User: Which surface of the target, an HhH-GPD domain-containing protein, does this nanobody cover?
Target: MLHWFSVDHNDFTKMAAKYGPKLRSALLALPGVGEETADSLLVYVFDQPAFIADKYARNLFSFLGYRRIDTYAKLKRRIKLPANFDDRDAQEFHGLIDEFGKQCKTREQFQKSFLASFSLKNSD
Starting nanobody: QVQLQESGGGLVQAGGSLRLSCAVSGINRPFSNGYWYRQAPGKQRELVAIILIVGITLYADSAKGRFTISRDNTKNTVYLQMDNLKPEDTAVYYCNADYRGRGYWGQGTQVTVSS

A model of the two together, with the target as the first chain:
Amino acid sequence: MLHWFSVDHNDFTKMAAKYGPKLRSALLALPGVGEETADSLLVYVFDQPAFIADKYARNLFSFLGYRRIDTYAKLKRRIKLPANFDDRDAQEFHGLIDEFGKQCKTREQFQKSFLASFSLKNSD
Amino acid sequence: QVQLQESGGGLVQAGGSLRLSCAVSGINRPFSNGYWYRQAPGKQRELVAIILIVGITLYADSAKGRFTISRDNTKNTVYLQMDNLKPEDTAVYYCNADYRGRGYWGQGTQVTVSS
């Protein structure tokens, strides 16, 4: 991690204001920062909304019937965030997916869950 | 403080339609996930439809193709559009919403579908 993570919270706010809509791209340019890390930093450090399309999310949506979501980017492109979705919504959504995913890592475990009898409005 | 109020229930002929509403008050930002449950006399309460905070909808087999859950975050309201109603859809319908890590329930609205 570069030096700009060594500052206090006020400096994170100043850095977010400096980069504006380019903040995600700036994070991705850092060595060792992939898409999941960048989106996690947006949500938890920079108080910005983002969908964290992590492994638990990809498992869950795959079990629910989404196809062609085998990469972070593919799932992220499929999920549209509502206009008033904020960082707190993003944290709650990520946490709920994480909590479910700890219990349902395999299709066999998913089939035992309450969601097994539910399906999307339309087939993917 | 957080309160959910269902409306739109009533008596309807088989094949007809109803739209249920659930207004969520006492909140200062949108609720997270929204849910509709129902409970027929003598049966356990069952989950019928889910709407995630990101707008994705999920349906139980008994509801798929006939029911549509939706939300309006500017009104803090969850809806259930019920079409092609059948007598077996007769139940008390409850909304449920997640807010700040807690689930909240409405009082329920009666839906009665006559043959």

Model: Mainly through CDR2 and the neighbouring framework, it covers a hydrophobic patch around the target's Phe61, Phe85 and Phe93, and a strand from Phe118 to Leu120. CDR1 lies by the target's charged Arg88, Asp89 and Glu92. Numbering is sequential along each chain, with no antibody scheme. All structures and shifts in binding here are predictions, not measurements.

User: The binder's Tyr99, in CDR3, has no steady target contact. Is Tyr99→Phe a predicted improvement on the start?

Model: Yes, and it becomes the current lead, on which the next mutant is built. Phe99 makes no steady contact either, so the interface doesn't explain the gain.

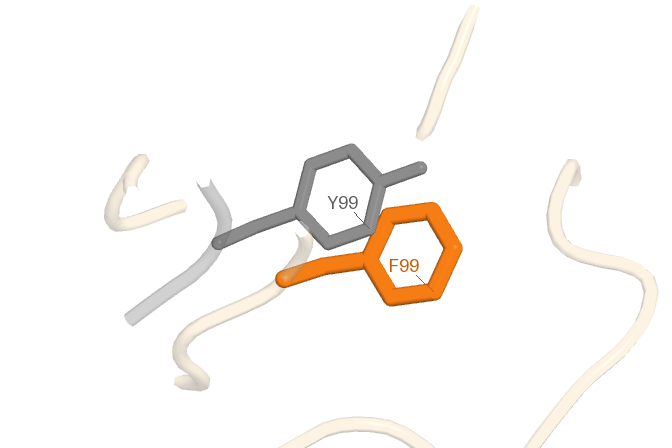
Tyr99→Phe, with no target residue near enough to draw; close-ups show old side chains gray, new ones orange and target residues blue. In every panel, a dashed line is a polar contact in that particular model; the description keeps to bonds found in a majority of the models.

User: The binder's Thr57 grazes target residues 119 to 121, and its Arg100 sits near the target's like-charged Arg88. Does Thr57→Arg + Arg100→Leu hold on as well?

Model: No, its predicted hold is far weaker. Both new residues only skim the target. Arg57 brings positive charge near the target's Lys121, a plausible cost, though either change could be responsible.

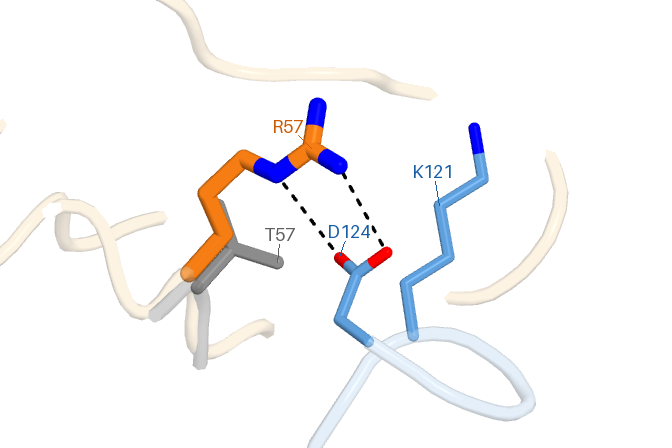
Thr57→Arg with the target's Lys121 and Asp124.

User: Ile50, in CDR2, rests against the target's Phe118. Is Ile50→Val predicted to improve on the current lead?

Model: No, it's a large step backward, with no reliable docked structure. Valine is one carbon shorter and may leave a gap by Phe118 or support the binder's loop less well.

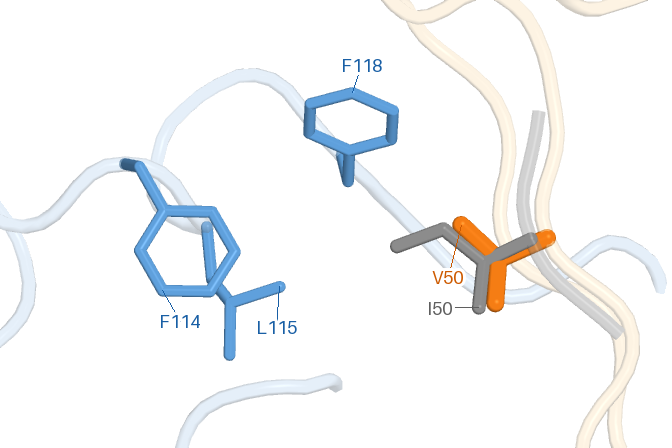
Ile50→Val with the target's Phe114, Leu115 and Phe118.

User: Back to Thr57 and its glancing contacts. Is Thr57→Glu better, worse or the same?

Model: Better, by prediction, so it is carried forward. Glu57 lies against the target's Lys121, forming a salt bridge and a backbone-to-backbone hydrogen bond. Opposite charges probably help fasten this end of the interface.

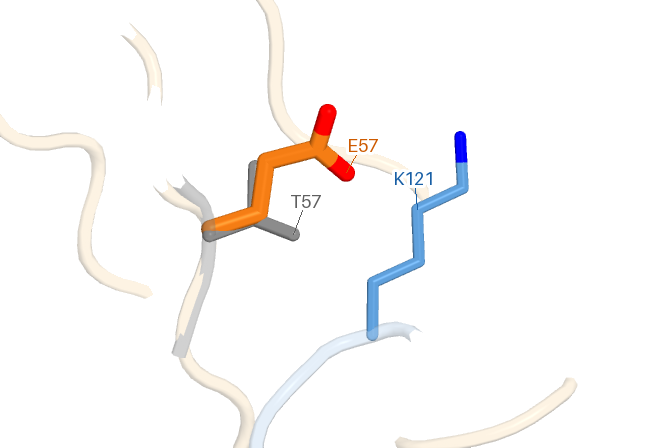
Thr57→Glu with the target's Lys121.

User: The binder's Arg29 forms salt bridges with the target's Asp89 and Glu92 but presses against Arg88. Its Ser32 brushes Glu92 and Leu96, and its Ile53 contacts Phe85, Asp89 and Phe93. Does Arg29→Asn + Ser32→Asn + Ile53→Asn outperform the current lead?

Model: It does in the predictions, and takes over. Asn29 gives up the salt bridges but also the like-charge pairing. Asn32 hydrogen-bonds to Glu92, and Asn53 to the backbone of Asp89 while staying against Phe85. Neutral amides may suit this mixed-charge surface, though no single change can be credited.

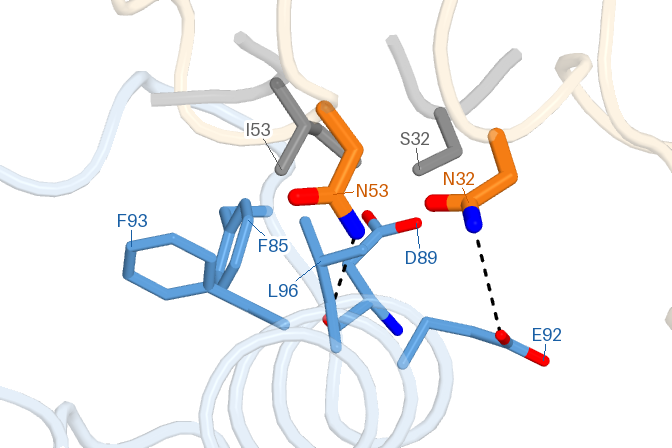
Ile53→Asn and Ser32→Asn with the target's Phe85, Asp89, Glu92, Phe93 and Leu96.

User: Asn32 now bonds to the target's Glu92, and the binder's Ile56 leans on Phe61. Is Asn32→Arg + Ile56→Val an improvement?

Model: No, predicted binding falls sharply. Arg32 makes a salt bridge with Glu92 and Val56 still reaches Phe61, so the contacts offer no clear explanation. A new salt bridge is no guarantee of a gain.

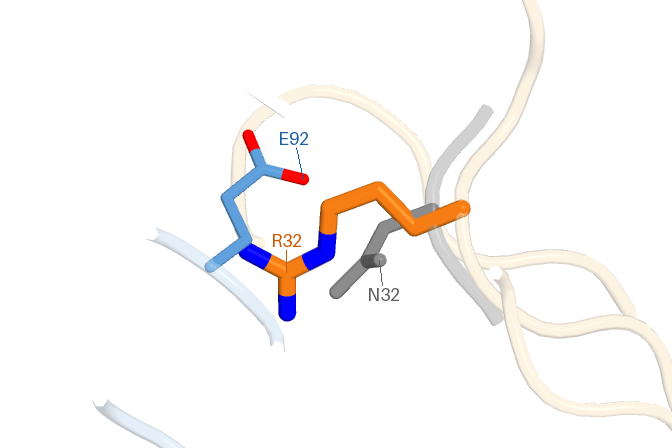
Asn32→Arg with the target's Glu92.

User: The binder's Asn53 meets the target's Phe85 and Asp89, and its Leu58 sits against Leu64 and Leu120. Does Asn53→Ser + Leu58→Arg keep its grip?

Model: No, it is predicted to hold far less well, and no dependable pose emerges. Burying arginine among leucines is probably costly, and serine may be too short for asparagine's hydrogen bond.

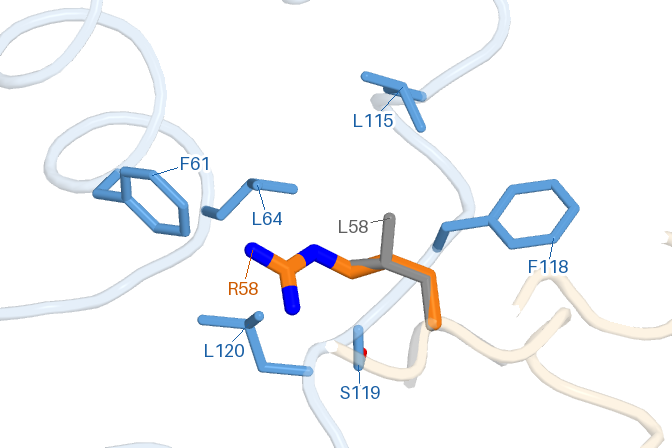
Leu58→Arg, laid onto the earlier design's pose, with the target's Phe61, Leu64, Phe118 and Leu120.

User: Take those two positions plus the binder's Tyr59, which pairs backbones with the target's Ser119 and rests on Lys121. Is Asn53→Pro + Leu58→Ile + Tyr59→Val predicted to be an improvement?

Model: No, a step backward. Pro53 touches Phe85 and Phe93 but cannot donate a hydrogen bond to Asp89. Ile58 trades Leu120 for Phe118, and Val59 keeps the backbone pairing but loses Lys121. The lost bond and lost Lys121 contact are both plausible causes.

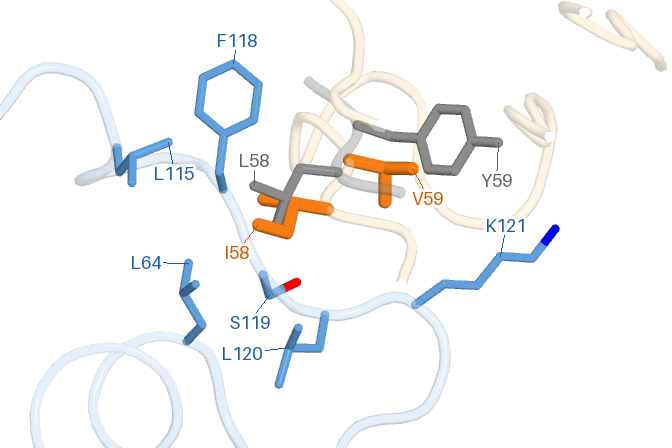
Leu58→Ile and Tyr59→Val with the target's Leu64, Phe118, Ser119, Leu120 and Lys121.

User: With Asn53 still bonded to the target's Asp89 and Tyr59 on Ser119 and Lys121, is Asn53→Leu + Tyr59→Phe better, worse or the same?

Model: Much worse, as modelled. Phe59 keeps tyrosine's contacts, while Leu53 spreads across the target's Leu81, Phe85, Asp89 and Phe93 without the hydrogen bond. Suspicion falls on position 53, but this pair cannot settle it.

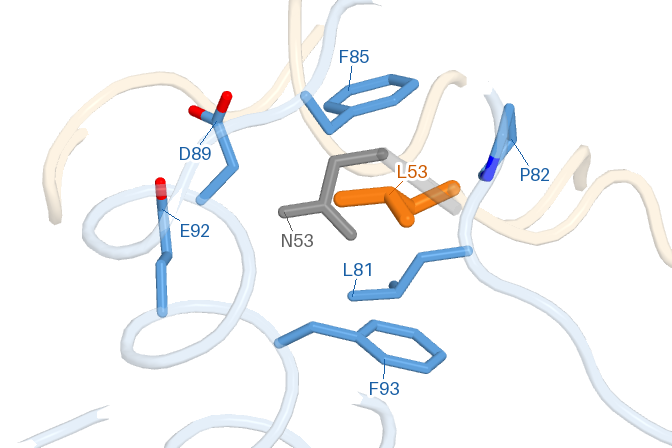
Asn53→Leu with the target's Leu81, Phe85, Asp89 and Phe93.

User: The binder's Val54 nestles against the target's Leu81, Phe85 and Phe93. Does Val54→Ile outperform the current lead?

Model: No, predicted performance is on par, so valine stays. Ile54 also reaches the target's Phe51 and Ile79, while the binder's Asn53 slips off Phe85. The pocket seems to accept an extra carbon without rewarding it.

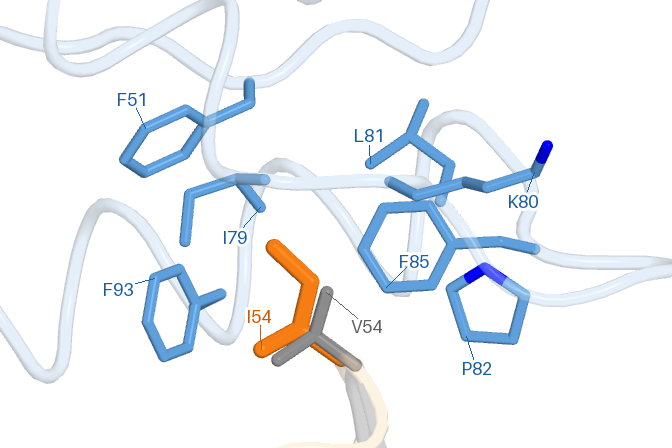
Val54→Ile with the target's Phe51, Ile79, Leu81, Phe85 and Phe93.

User: The binder's Asn33 grazes the target's Leu96, Glu57 bridges to Lys121, and Tyr59 lies along Ser119 and Lys121. Is Asn33→Tyr + Glu57→Arg + Tyr59→Phe an improvement?

Model: No, it's a large predicted setback, with no trustworthy pose. Arg57 would replace attraction to Lys121 with repulsion, which fits the earlier arginine there, although the other changes may contribute.

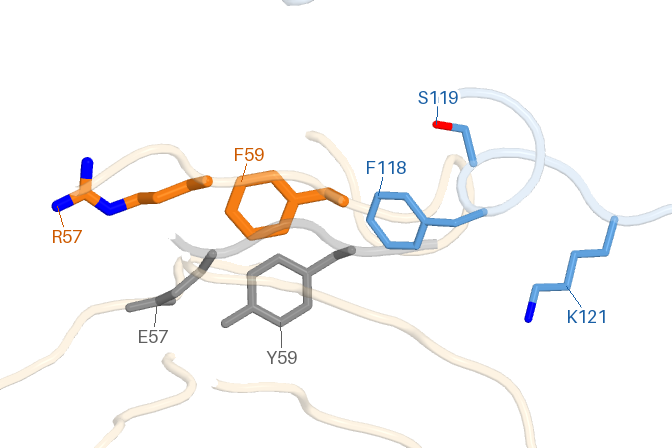
Tyr59→Phe and Glu57→Arg with the target's Phe118, Ser119 and Lys121.

User: Asn53 touches the target's Phe85 and bonds to the Asp89 backbone. Does Asn53→Arg alone hold on as well?

Model: No, its computed hold is weaker. Arg53 stays on Phe85, forms a salt bridge with Asp89 and hydrogen-bonds to the target's Asn84 backbone. These apparently don't replace a compact amide's bond to the Asp89 backbone.

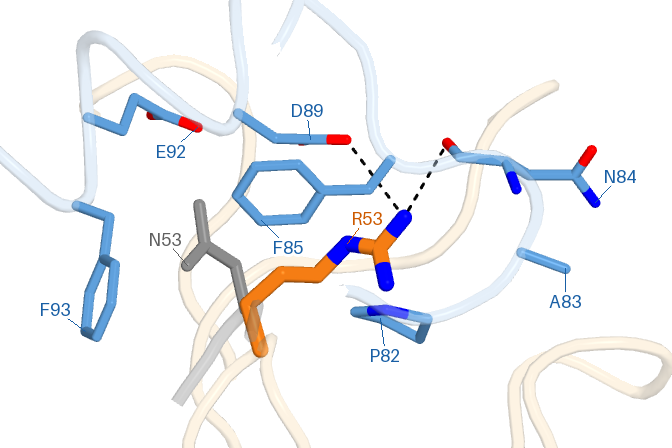
Asn53→Arg with the target's Asn84, Phe85 and Asp89.

User: The binder's Pro30 has no steady contact, and its Leu58 touches the target's Leu64 and Leu120. Is Pro30→Tyr + Leu58→Ile predicted to be an improvement?

Model: Yes, and it becomes the current lead. Tyr30 lies against the target's Asp89 and hydrogen-bonds to it. Ile58 contacts Leu64 and Phe118, while the binder's Ile50 leaves Phe118. The extra CDR1 contact may help, but Ile58, also present in an earlier losing mutant, is never tested alone.

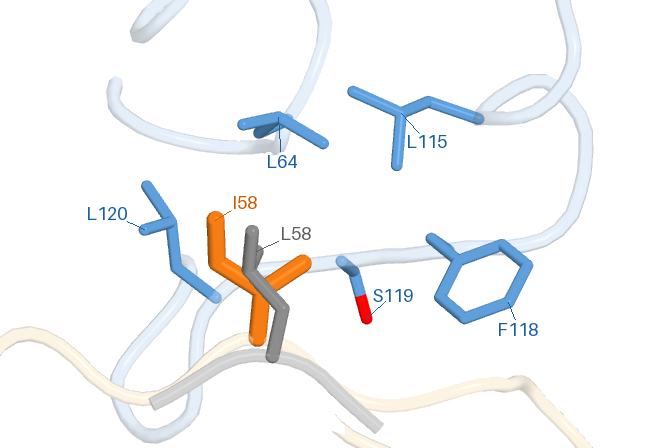
Leu58→Ile with the target's Leu64, Leu115, Phe118 and Leu120.

User: The binder's Asn29 skims the target's Arg88, Glu57 pairs with Lys121, and Ile58 covers Leu64 and Phe118. Is Asn29→Thr + Glu57→Asp + Ile58→Ser better, worse or the same?

Model: Far worse in the predictions, with no convincing docked arrangement. Serine would probably leave the hydrophobic patch uncovered, and the shorter aspartate may reach Lys121 poorly. The effects can't be separated.

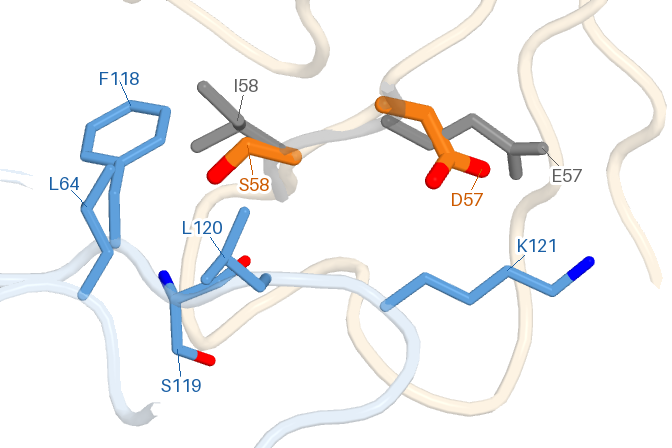
Ile58→Ser and Glu57→Asp, laid onto the earlier design's pose, with the target's Leu64, Phe118 and Lys121.

User: In the current lead, Asn32 simply rests on the target's Glu92. Does Asn32→Ile outperform it?

Model: No, the two are predicted to be level, and asparagine stays. Ile32 has no steady contact and the binder's Tyr30 leaves Asp89, but its Phe31 settles on the target's Pro82, Asn84 and Phe85. CDR1 seems able to swap one set of contacts for another.

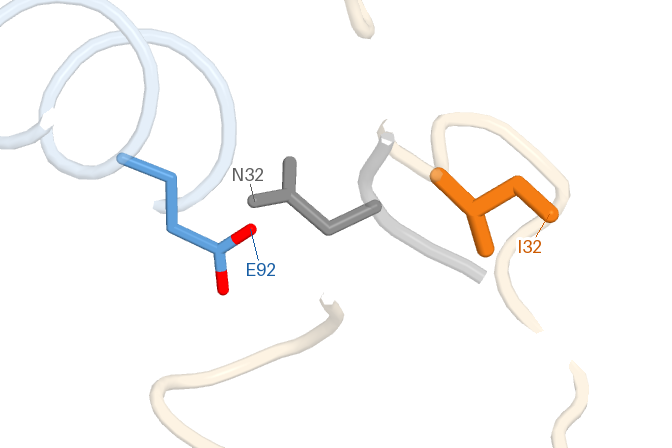
Asn32→Ile with the target's Glu92.

User: Asn53 retains its contact with the target's Phe85 and its bond to Asp89. Is Asn53→Leu by itself an improvement?

Model: No, it's a big step backward in predicted binding. Leu53 touches both residues but cannot make the hydrogen bond, and the binder's Val54 loses the target's Leu81. This isolates the leucine and suggests that the bond matters more here than hydrophobic bulk.

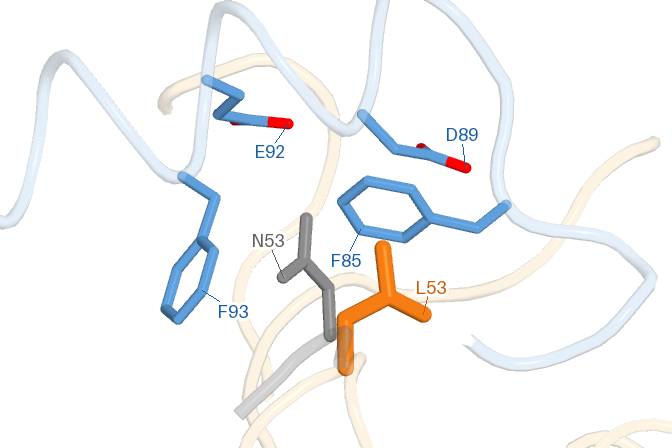
Asn53→Leu with the target's Phe85, Asp89, Glu92 and Phe93.

User: The binder's Val54 contacts the target's Leu81, Phe85 and Phe93, and its Ile58 contacts Leu64 and Phe118. Does Val54→Ala + Ile58→Thr hold on as well?

Model: No, the modelled hold is far weaker, and the pose is uncertain. Shrinking one side chain and making the other polar probably weakens both hydrophobic anchors, though their shares are unknown.

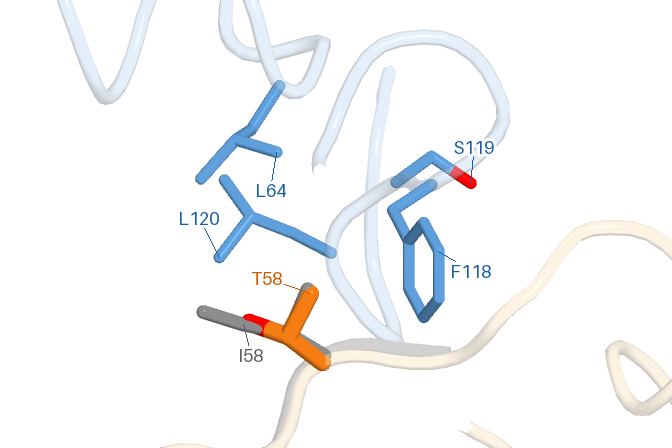
Ile58→Thr, laid onto the earlier design's pose, with the target's Leu64, Phe118 and Leu120.

User: Which design comes out best overall?

Model: The one carrying Arg29→Asn + Pro30→Tyr + Ser32→Asn + Ile53→Asn + Thr57→Glu + Leu58→Ile + Tyr99→Phe. It is predicted to bind far better than the start, with a confidently modelled interface.
Final nanobody: QVQLQESGGGLVQAGGSLRLSCAVSGINNYFNNGYWYRQAPGKQRELVAIILNVGIEIYADSAKGRFTISRDNTKNTVYLQMDNLKPEDTAVYYCNADFRGRGYWGQGTQVTVSS

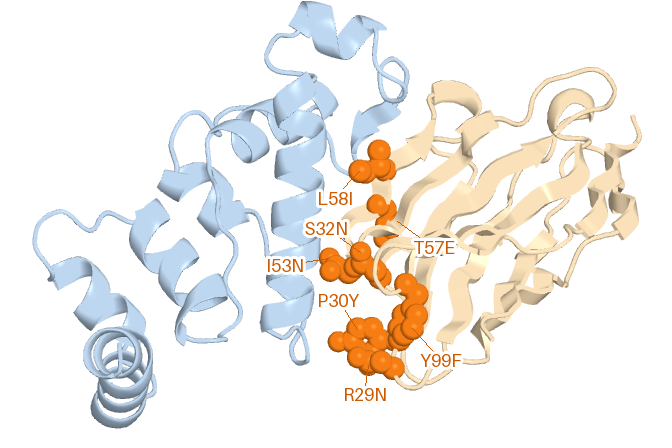
The whole final complex, target pale blue and binder pale orange, with side chains that differ from the start as orange spheres.

User: So what does this target want from a binder?

Model: The predictions favor hydrophobic anchors with well-placed polar contacts beside them. Binder position 54 suits valine or isoleucine against the target's Leu81, Phe85 and Phe93, and position 58 suits isoleucine or leucine against Leu64. The binder's Ile56 covers the target's Phe61 and Ile79, and its Leu47 covers Phe114 and Phe118. Ile50 is worth keeping, even without a steady final contact.

For polar contacts, they favor asparagine at binder position 53, bonded to the target's Asp89 backbone, and glutamate at 57, facing Lys121. The binder's Tyr59, Asp61 and Lys64 add hydrogen bonds along target residues 117 to 123. CDR1 looks more adaptable, with Tyr30 on the target's Asp89 and either asparagine or isoleucine at 32.

They disfavor shortening Ile50 and putting leucine or arginine at 53. On the weaker evidence of combined changes, they also argue against arginine at 57, alanine at 54, and polar or charged side chains at 58.